Tuning a minibinder against a MaoC-like domain

The surface this binder covers is mostly a run of beta strands, with part of a helix and a few loops alongside. It belongs to a MaoC-like domain-containing protein from Myxococcota. Every structure and outcome we discuss is a computed prediction, plausible but untested by experiment.

Here is the target: MPIPDDFEQESLYAPSQWYVHDVLEIDRDGDRVVALIDTNRIGELVEAQRPWPGHEPHLPGAVAIQVTGTLGNLHALYVLGLKASEGWVGYGTHVRDARFRKMGRIGPPIHATLTATRKRQMQGVWFVNYRFVFEQDGEPVYESEQTAAWRRHPGAAS

And here is the starting minibinder, 65 residues long: SDEELAKITFQDIFDLMFKDPKKASKLFTEKMKYMKRNGIFDDDDDDDDEYVLFLFGDPSYYLLS

Folding the sequences together gives this model.
Amino acid sequence: MPIPDDFEQESLYAPSQWYVHDVLEIDRDGDRVVALIDTNRIGELVEAQRPWPGHEPHLPGAVAIQVTGTLGNLHALYVLGLKASEGWVGYGTHVRDARFRKMGRIGPPIHATLTATRKRQMQGVWFVNYRFVFEQDGEPVYESEQTAAWRRHPGAAS
Amino acid sequence: SDEELAKITFQDIFDLMFKDPKKASKLFTEKMKYMKRNGIFDDDDDDDDEYVLFLFGDPSYYLLS
């Protein structure tokens, strides 16, 4: 399943920084997004890895972290209806329990799952709690719990 | 003070984000603690946590925390 056409128009980062190459599921009722990381298409952060012994080609931690943002943006847009063109931006507020369970490898795809475990709107701000689980070959490689606040910037009306 | 924290909006805090991010993070933490201790926002997540505001998904957060 391709990334939805209007995500490029509404995303907080340009496509080169999504590190998500396919969207496998958006479950509005379950507040879940599943996307695919094609580890062969990460680019410079893998290509710059020097092949020292014990430094095998691997998923960069920075890429895993950036993908949590891409998943959050997909959820904000397609589940909460929060459009950047209408002034919506997301701020991370807390990262909890971030763990790199296993070295992510280059070659097999990674399935990256966001679940929004709580969401509530207060004073015009969406407060969202997320759980992230990234899996490769059925085994977890990254997981975390994060919280974010999505607010509408007052200058976007024009 | 609790009076001042009741009056400050989240929009006020977020508007400070690019001018004084340390102050924005401190105010956000204080506002969240205020709302939690008064039962406005709460439900047991992390009462003692210090928040650092960052653009969501930005890897630099992990370097600062």

Each mutant is made from the baseline, meaning the best design so far. Mutations are always in the binder. Our first baseline is the starting design, which cannot be placed on the target with any confidence.

What do Asp15 to Trp and Phe41 to Ile do to the binder's affinity for the target? They are predicted to lower it. One puts a bulky ring in the second helix and the other removes a ring from a loop, but without a reliable pose, no contacts can tell us why.

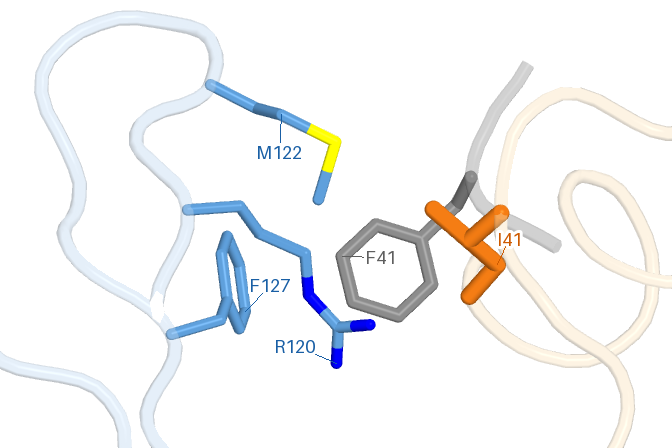
Phe41 to Ile, with the old side chain gray, the new one orange, and target residues Arg120, Met122 and Phe127 blue. Only one of the repeated predictions is pictured each time, with dashes for its possible hydrogen bonds; the text goes by what most predictions agree on, which may be fewer bonds.

What is your verdict on Asp49 to Glu with Asp58 to His: a help, a hindrance, or neither? A hindrance, by prediction. One loop acid grows longer and another gives way to an imidazole ring. The binder's placement stays uncertain, and so does the cause.

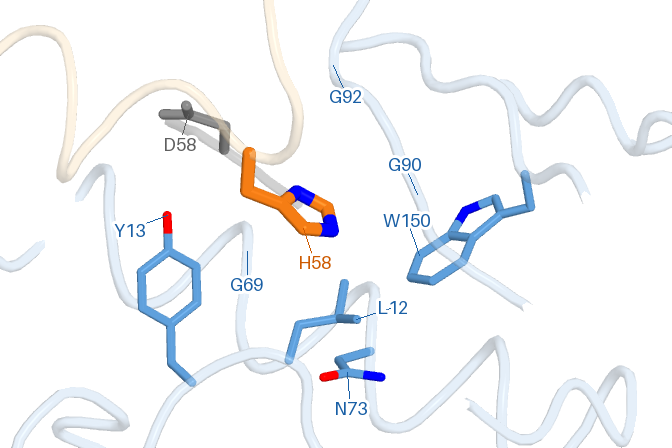
Asp58 to His, with the old binder overlaid on the new pose, near target Leu12, Tyr13, Asn73 and Trp150.

Should we prioritize Phe14 to Tyr with Phe41 to Tyr? No, computed binding falls. Each ring gains a hydroxyl, but we still have no dependable picture of where those groups sit.

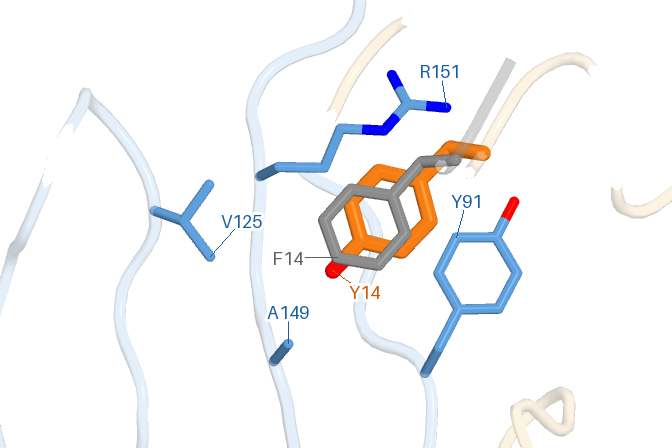
Phe14 to Tyr beside target Tyr91, Val125, Ala149 and Arg151.

Would Asp15 to Gln, Ile40 to Val and Asp43 to Gln hurt how this binder sticks? Yes, they are predicted to hurt. Removing two negative charges and trimming a loop side chain yields no settled pose to interpret, and the starting design remains our baseline.

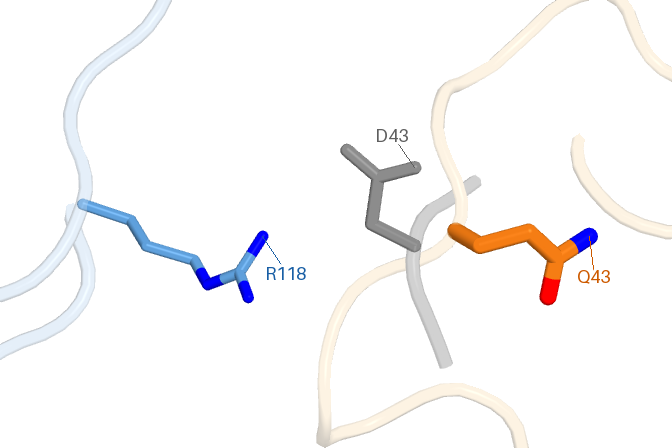
Asp43 to Gln beside target Arg118.

What happens to affinity with Asp49 to Val, Leu55 to Pro and Ser65 to Asn? Predicted affinity rises, and this mutant becomes the baseline. The binder now takes a definite position. Its Val49 rests against target His94, its Pro55 grazes target Tyr13, Gly90 and Gly92, and its Asn65 finds no lasting partner. Shedding a charge and stiffening the loop with proline may help it settle, though we cannot apportion the credit.

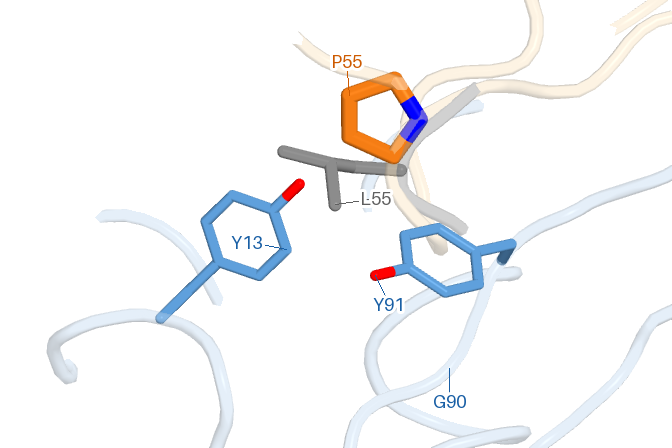
Leu55 to Pro near target Tyr13, Gly90 and Tyr91.

Are Phe18 to Tyr and Leu53 to Met a help, a hindrance, or neither? A predicted hindrance. In the baseline, binder Phe18 skims target Tyr91 from the second helix, and binder Leu53 lies against target Thr93. The mutant loses its reliable pose, so we cannot say whether the added hydroxyl or the more flexible methionine is responsible.

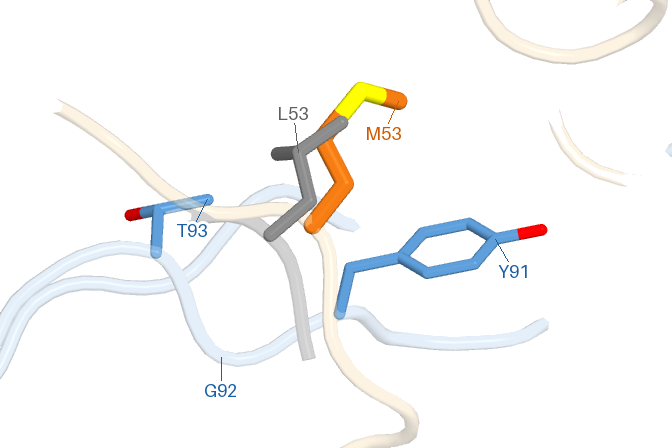
Leu53 to Met alongside target Tyr91, Gly92 and Thr93.

Do Asp42 to Gly and Phe56 to Ser deserve priority when we choose binders to make? No, binding is expected to fall. In the baseline, Asp42 forms a salt bridge with target Arg120 and hydrogen bonds through its backbone to target Arg118. The binder's Phe56 nestles in a pocket that includes target Leu12, Gly69, Gly72, Tyr130, Ala148 and Trp150. With both loop residues replaced, the pose becomes uncertain. Serine is probably too small and polar for that pocket, though the lost charge may matter too.

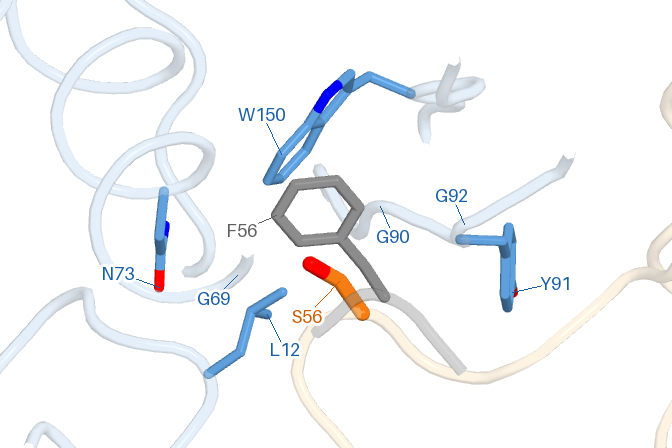
Phe56 to Ser among target Leu12, Gly69, Tyr91 and Trp150.

Would Lys31 to Tyr and Phe41 to Trp weaken the binder's hold? No, they are predicted to help, and we carry both forward. Lys31, in the third helix, has no consistent contact, whereas tyrosine there hydrogen bonds to target Gln123. Trp41 meets the same target residues as phenylalanine, Arg120, Met122 and Phe127, and its broader ring plausibly covers them better. Binder Phe10 also gains contact with target Met122 and Gln123, while binder Phe54 leaves target Thr93.

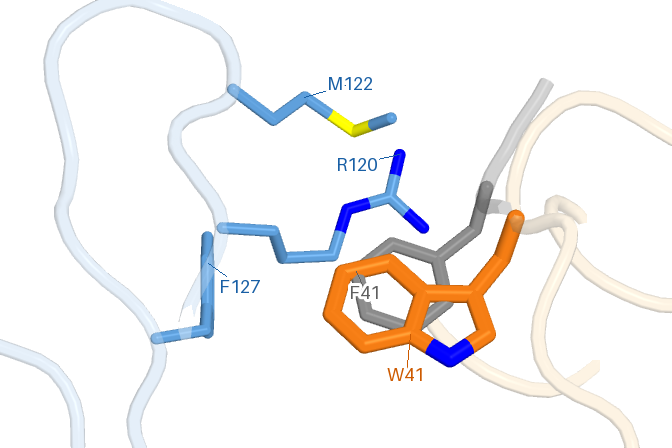
Phe41 to Trp against target Arg120, Met122 and Phe127.

How does affinity respond to Phe14 to Gln, Val49 to Ser and Phe56 to Met? It drops sharply in the prediction. Phe14, in the second helix, normally sits on target Tyr91, Val125, Ala149 and Arg151. This mutant gives up that ring, the ring in the pocket and the valine against target His94, and it can no longer be placed reliably. Losing so much nonpolar packing at once is the likely cause.

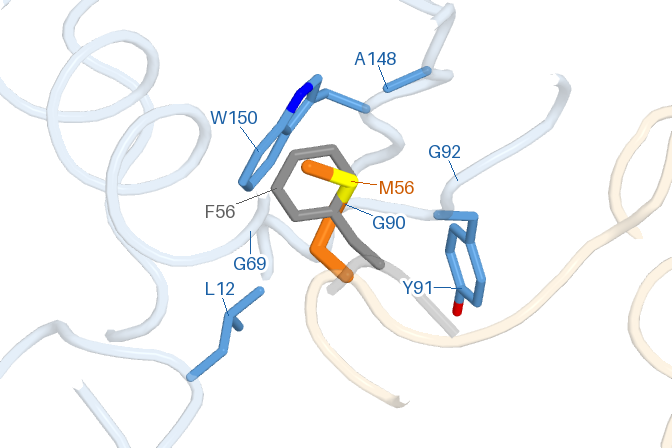
Phe56 to Met among target Leu12, Gly69, Ala148 and Trp150.

How would you judge Gln11 to Asn, Phe18 to Tyr, Phe54 to Val and Tyr61 to Leu together? A help to modelled binding, giving us a new baseline. In the fourth helix, Leu61 lies along target Gly92 through Val95, where tyrosine has no regular contact. Val54 keeps the backbone hydrogen bond to target Gly92 but releases target Val95, perhaps making room for the leucine. Binder Val52 and Asn65 gain contacts on that same strand.

There are costs as well. Asn11 has less contact with target Arg151 than glutamine does, Tyr18 loses a light touch on target Tyr91, and binder Asp42 loses its salt bridge. The closer fit along the strand seems to outweigh them.

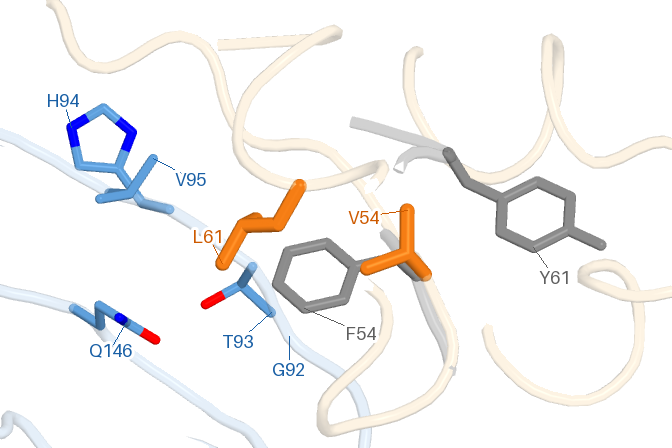
Tyr61 to Leu and Phe54 to Val, with the old binder overlaid on the new pose, by target Gly92 through Val95 and Gln146.

Should we favor Phe14 to Thr, Ile40 to Leu, Trp41 to Leu and Asp45 to Tyr? No, predicted binding falls a long way. Thr14 hydrogen bonds to target Arg151 but loses target Val125 and Ala149, and binder Phe10 shifts its contacts onto those two. Leu41 keeps target Met122 while losing Arg120 and Phe127. Contacts at binder positions 40 and 45 are unchanged, so suspicion falls on the two missing rings.

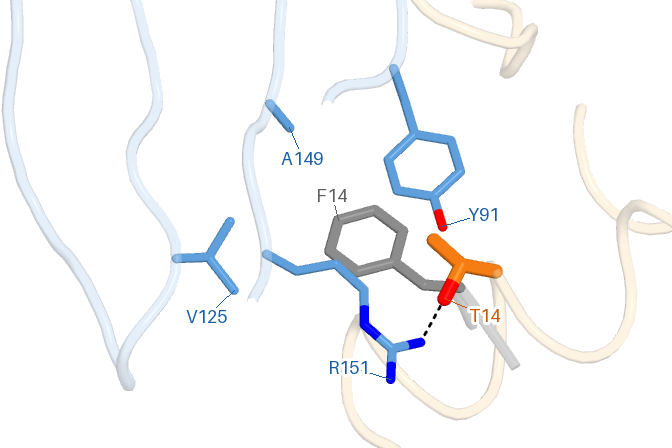
Phe14 to Thr beside target Tyr91, Val125, Ala149 and Arg151.

Would Ser1 to Gly and Met17 to Tyr hurt binding? No, they are expected to help, and both join the baseline. Binder position 1 stays out of the interface, and position 17 leans on target Tyr91 either way. The benefit may be indirect, since neighboring binder Tyr18 now hydrogen bonds to target Tyr91 and presses against both it and His153. Binder Asp43, meanwhile, loses its packing with target Arg118.

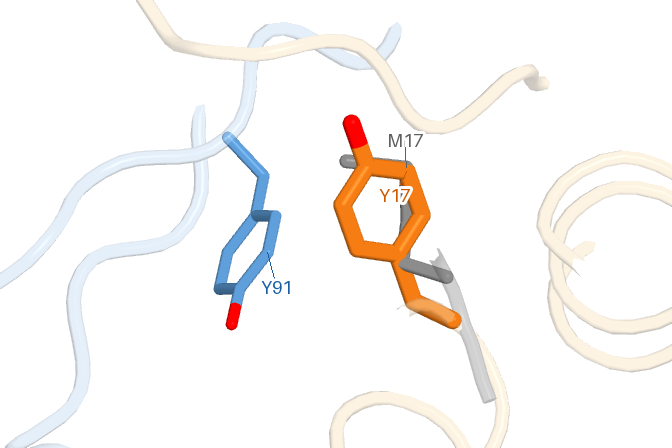
Met17 to Tyr next to target Tyr91.

What do Leu53 to Val and Phe56 to Trp do to affinity? They raise it in the prediction, and we keep both. Trp56 retains the pocket contacts and the backbone pairing with target Gly90, reaches target Gly92, Phe132 and Gln146, and adds a hydrogen bond to the backbone of target Gly69. Glycines in the pocket wall plausibly leave room for the larger ring, whose NH offers a donor that phenylalanine lacks. Val53 may contribute too, settling against target Tyr91 where leucine only brushes it, as binder Tyr17 eases away.

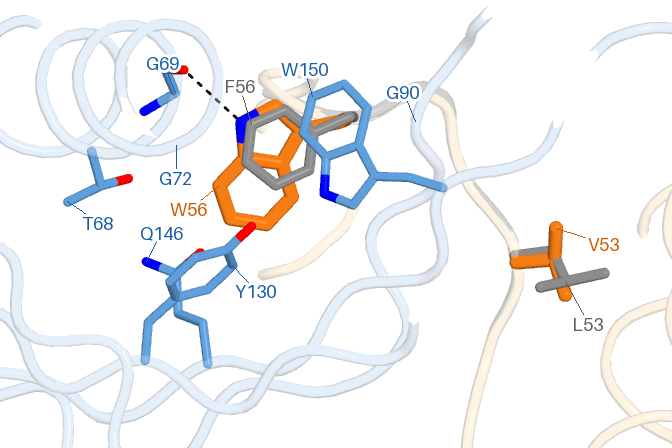
Phe56 to Trp and Leu53 to Val, with target Gly69, Gly72, Tyr130, Gln146 and Trp150.

What is your call on Lys19 to Ile with Trp56 to Phe: help, hindrance, or neither? A hindrance to computed binding. Neither side chain at binder position 19 engages the target. Phenylalanine forfeits the extra pocket contacts and the hydrogen bond to target Gly69, which probably explains the decline, even though binder Tyr17 returns to target Tyr91.

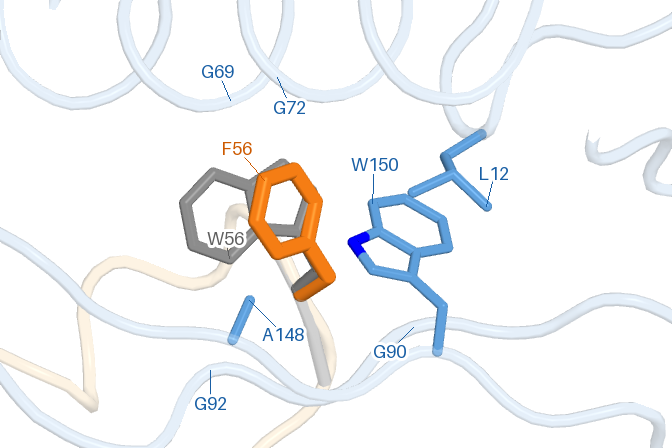
Trp56 to Phe among target Leu12, Gly69, Gly72 and Trp150.

Is a mutant with Ile40 to Glu, Asp45 to Glu and Trp56 to Phe worth prioritizing? No, modelled binding falls. Glu45 gains a hydrogen bond to target Asn129, where aspartate merely skims target Arg118. But charged Glu40 hardly reaches target Met122, which isoleucine sits against, and the pocket again loses its tryptophan. The new bond apparently cannot make up the difference.

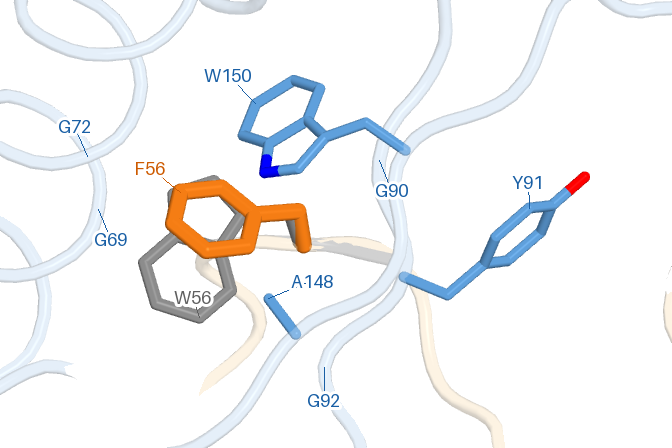
Trp56 to Phe near target Gly69, Tyr91, Ala148 and Trp150.

Would just Ile40 to Glu and Trp56 to Phe hurt how the binder sticks? Yes, that is the prediction. The same losses appear at target Met122 and in the pocket, so the decline does not require Glu45. Every return to phenylalanine has fared worse, which points to Trp56, although it never changes alone.

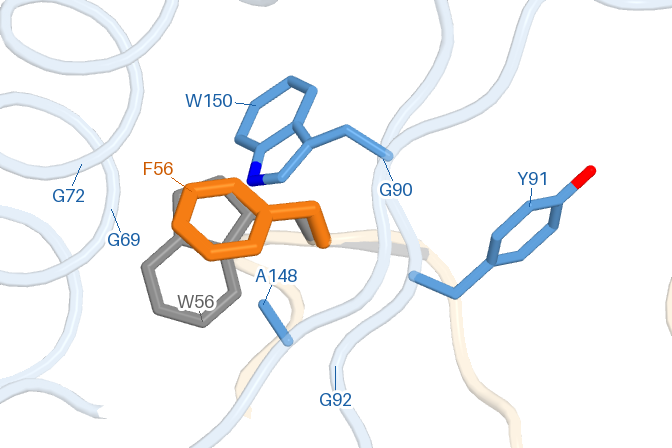
Trp56 to Phe near target Gly69, Gly72, Gly90 and Gly92.

Where does affinity go with Phe14 to Tyr and Val53 to Ile? Steeply down, by prediction. Ile53 meets target Tyr91 just as valine does. Tyr14 keeps target Tyr91 and Arg151 but loses Val125 and Ala149, suggesting that this nonpolar patch tolerates a hydroxyl poorly. Along the helix, binder Phe10 abandons target Gln123 for that patch, and binder Asp15 loses its salt bridge with target Arg151.

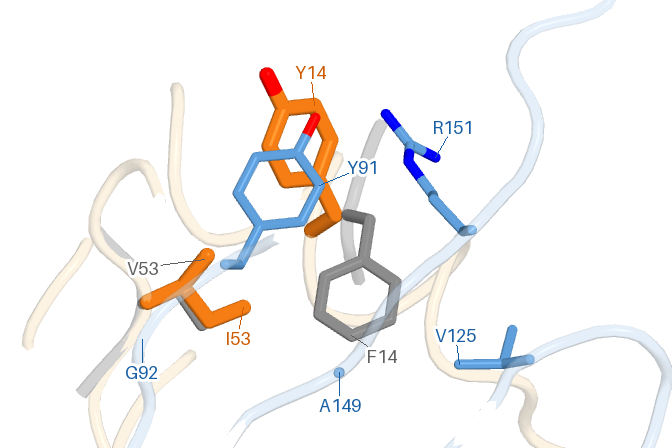
Phe14 to Tyr and Val53 to Ile, with target Tyr91, Val125, Ala149 and Arg151.

Do Tyr17 to Leu and Asn65 to Gln help, hinder, or neither? Neither, really: predicted binding holds about steady, and the baseline stands. Gln65 reproduces asparagine's contacts with target His94 and Val95. Leu17 sits more fully on target Tyr91 than tyrosine does, but binder Tyr18 lets go of that residue and binder Asn11 loses a hydrogen bond to target Arg151. The gains and losses may simply cancel.

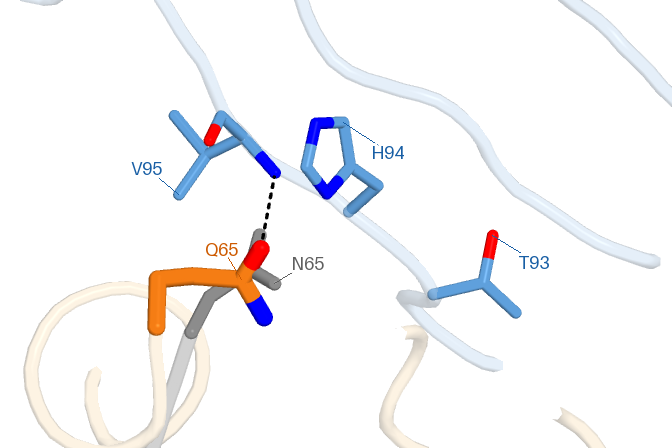
Asn65 to Gln beside target Thr93, His94 and Val95.

The best design overall is therefore the baseline established by Leu53 to Val and Phe56 to Trp. It has a confidently modelled interface and is predicted to bind far better than the start.

Its sequence is: GDEELAKITFNDIFDLYYKDPKKASKLFTEYMKYMKRNGIWDDDDDDDVEYVVVPWGDPSLYLLN

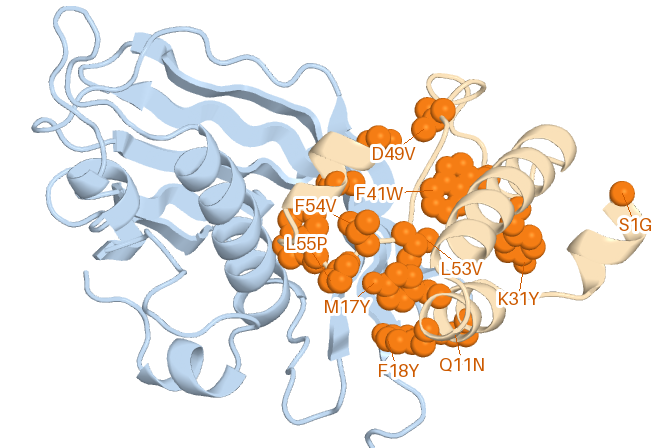
The whole final complex, with the target pale blue, the binder pale orange, and side chains that differ from the start as orange spheres.

So what does this target want from a binder? The predictions favor three aromatic anchors. These are tryptophan at binder position 56 in the glycine-lined pocket, phenylalanine at 14 over target Val125 and Ala149, and tryptophan at 41 across target Arg120, Met122 and Phe127.

They also favor a close fit along the target strand from Gly90 to Val95. Binder Val52, Val54 and Trp56 pair with its backbone, compact nonpolar side chains at 49, 53 and 61 lie against it, and either asparagine or glutamine serves at 65. Around these, the best design links binder Asp15, Asp42 and Asp43 to target Arg151, Arg120 and Arg118 by salt bridges, and binder Tyr18 and Tyr31 to target Tyr91 and Gln123 by hydrogen bonds.

The predictions argue against shrinking the anchors, putting a polar group at position 14, even tyrosine's hydroxyl, or placing an acid at position 40 beside target Met122. Because every mutant carries several mutations, each of these preferences remains an inference from outcomes and contacts taken together.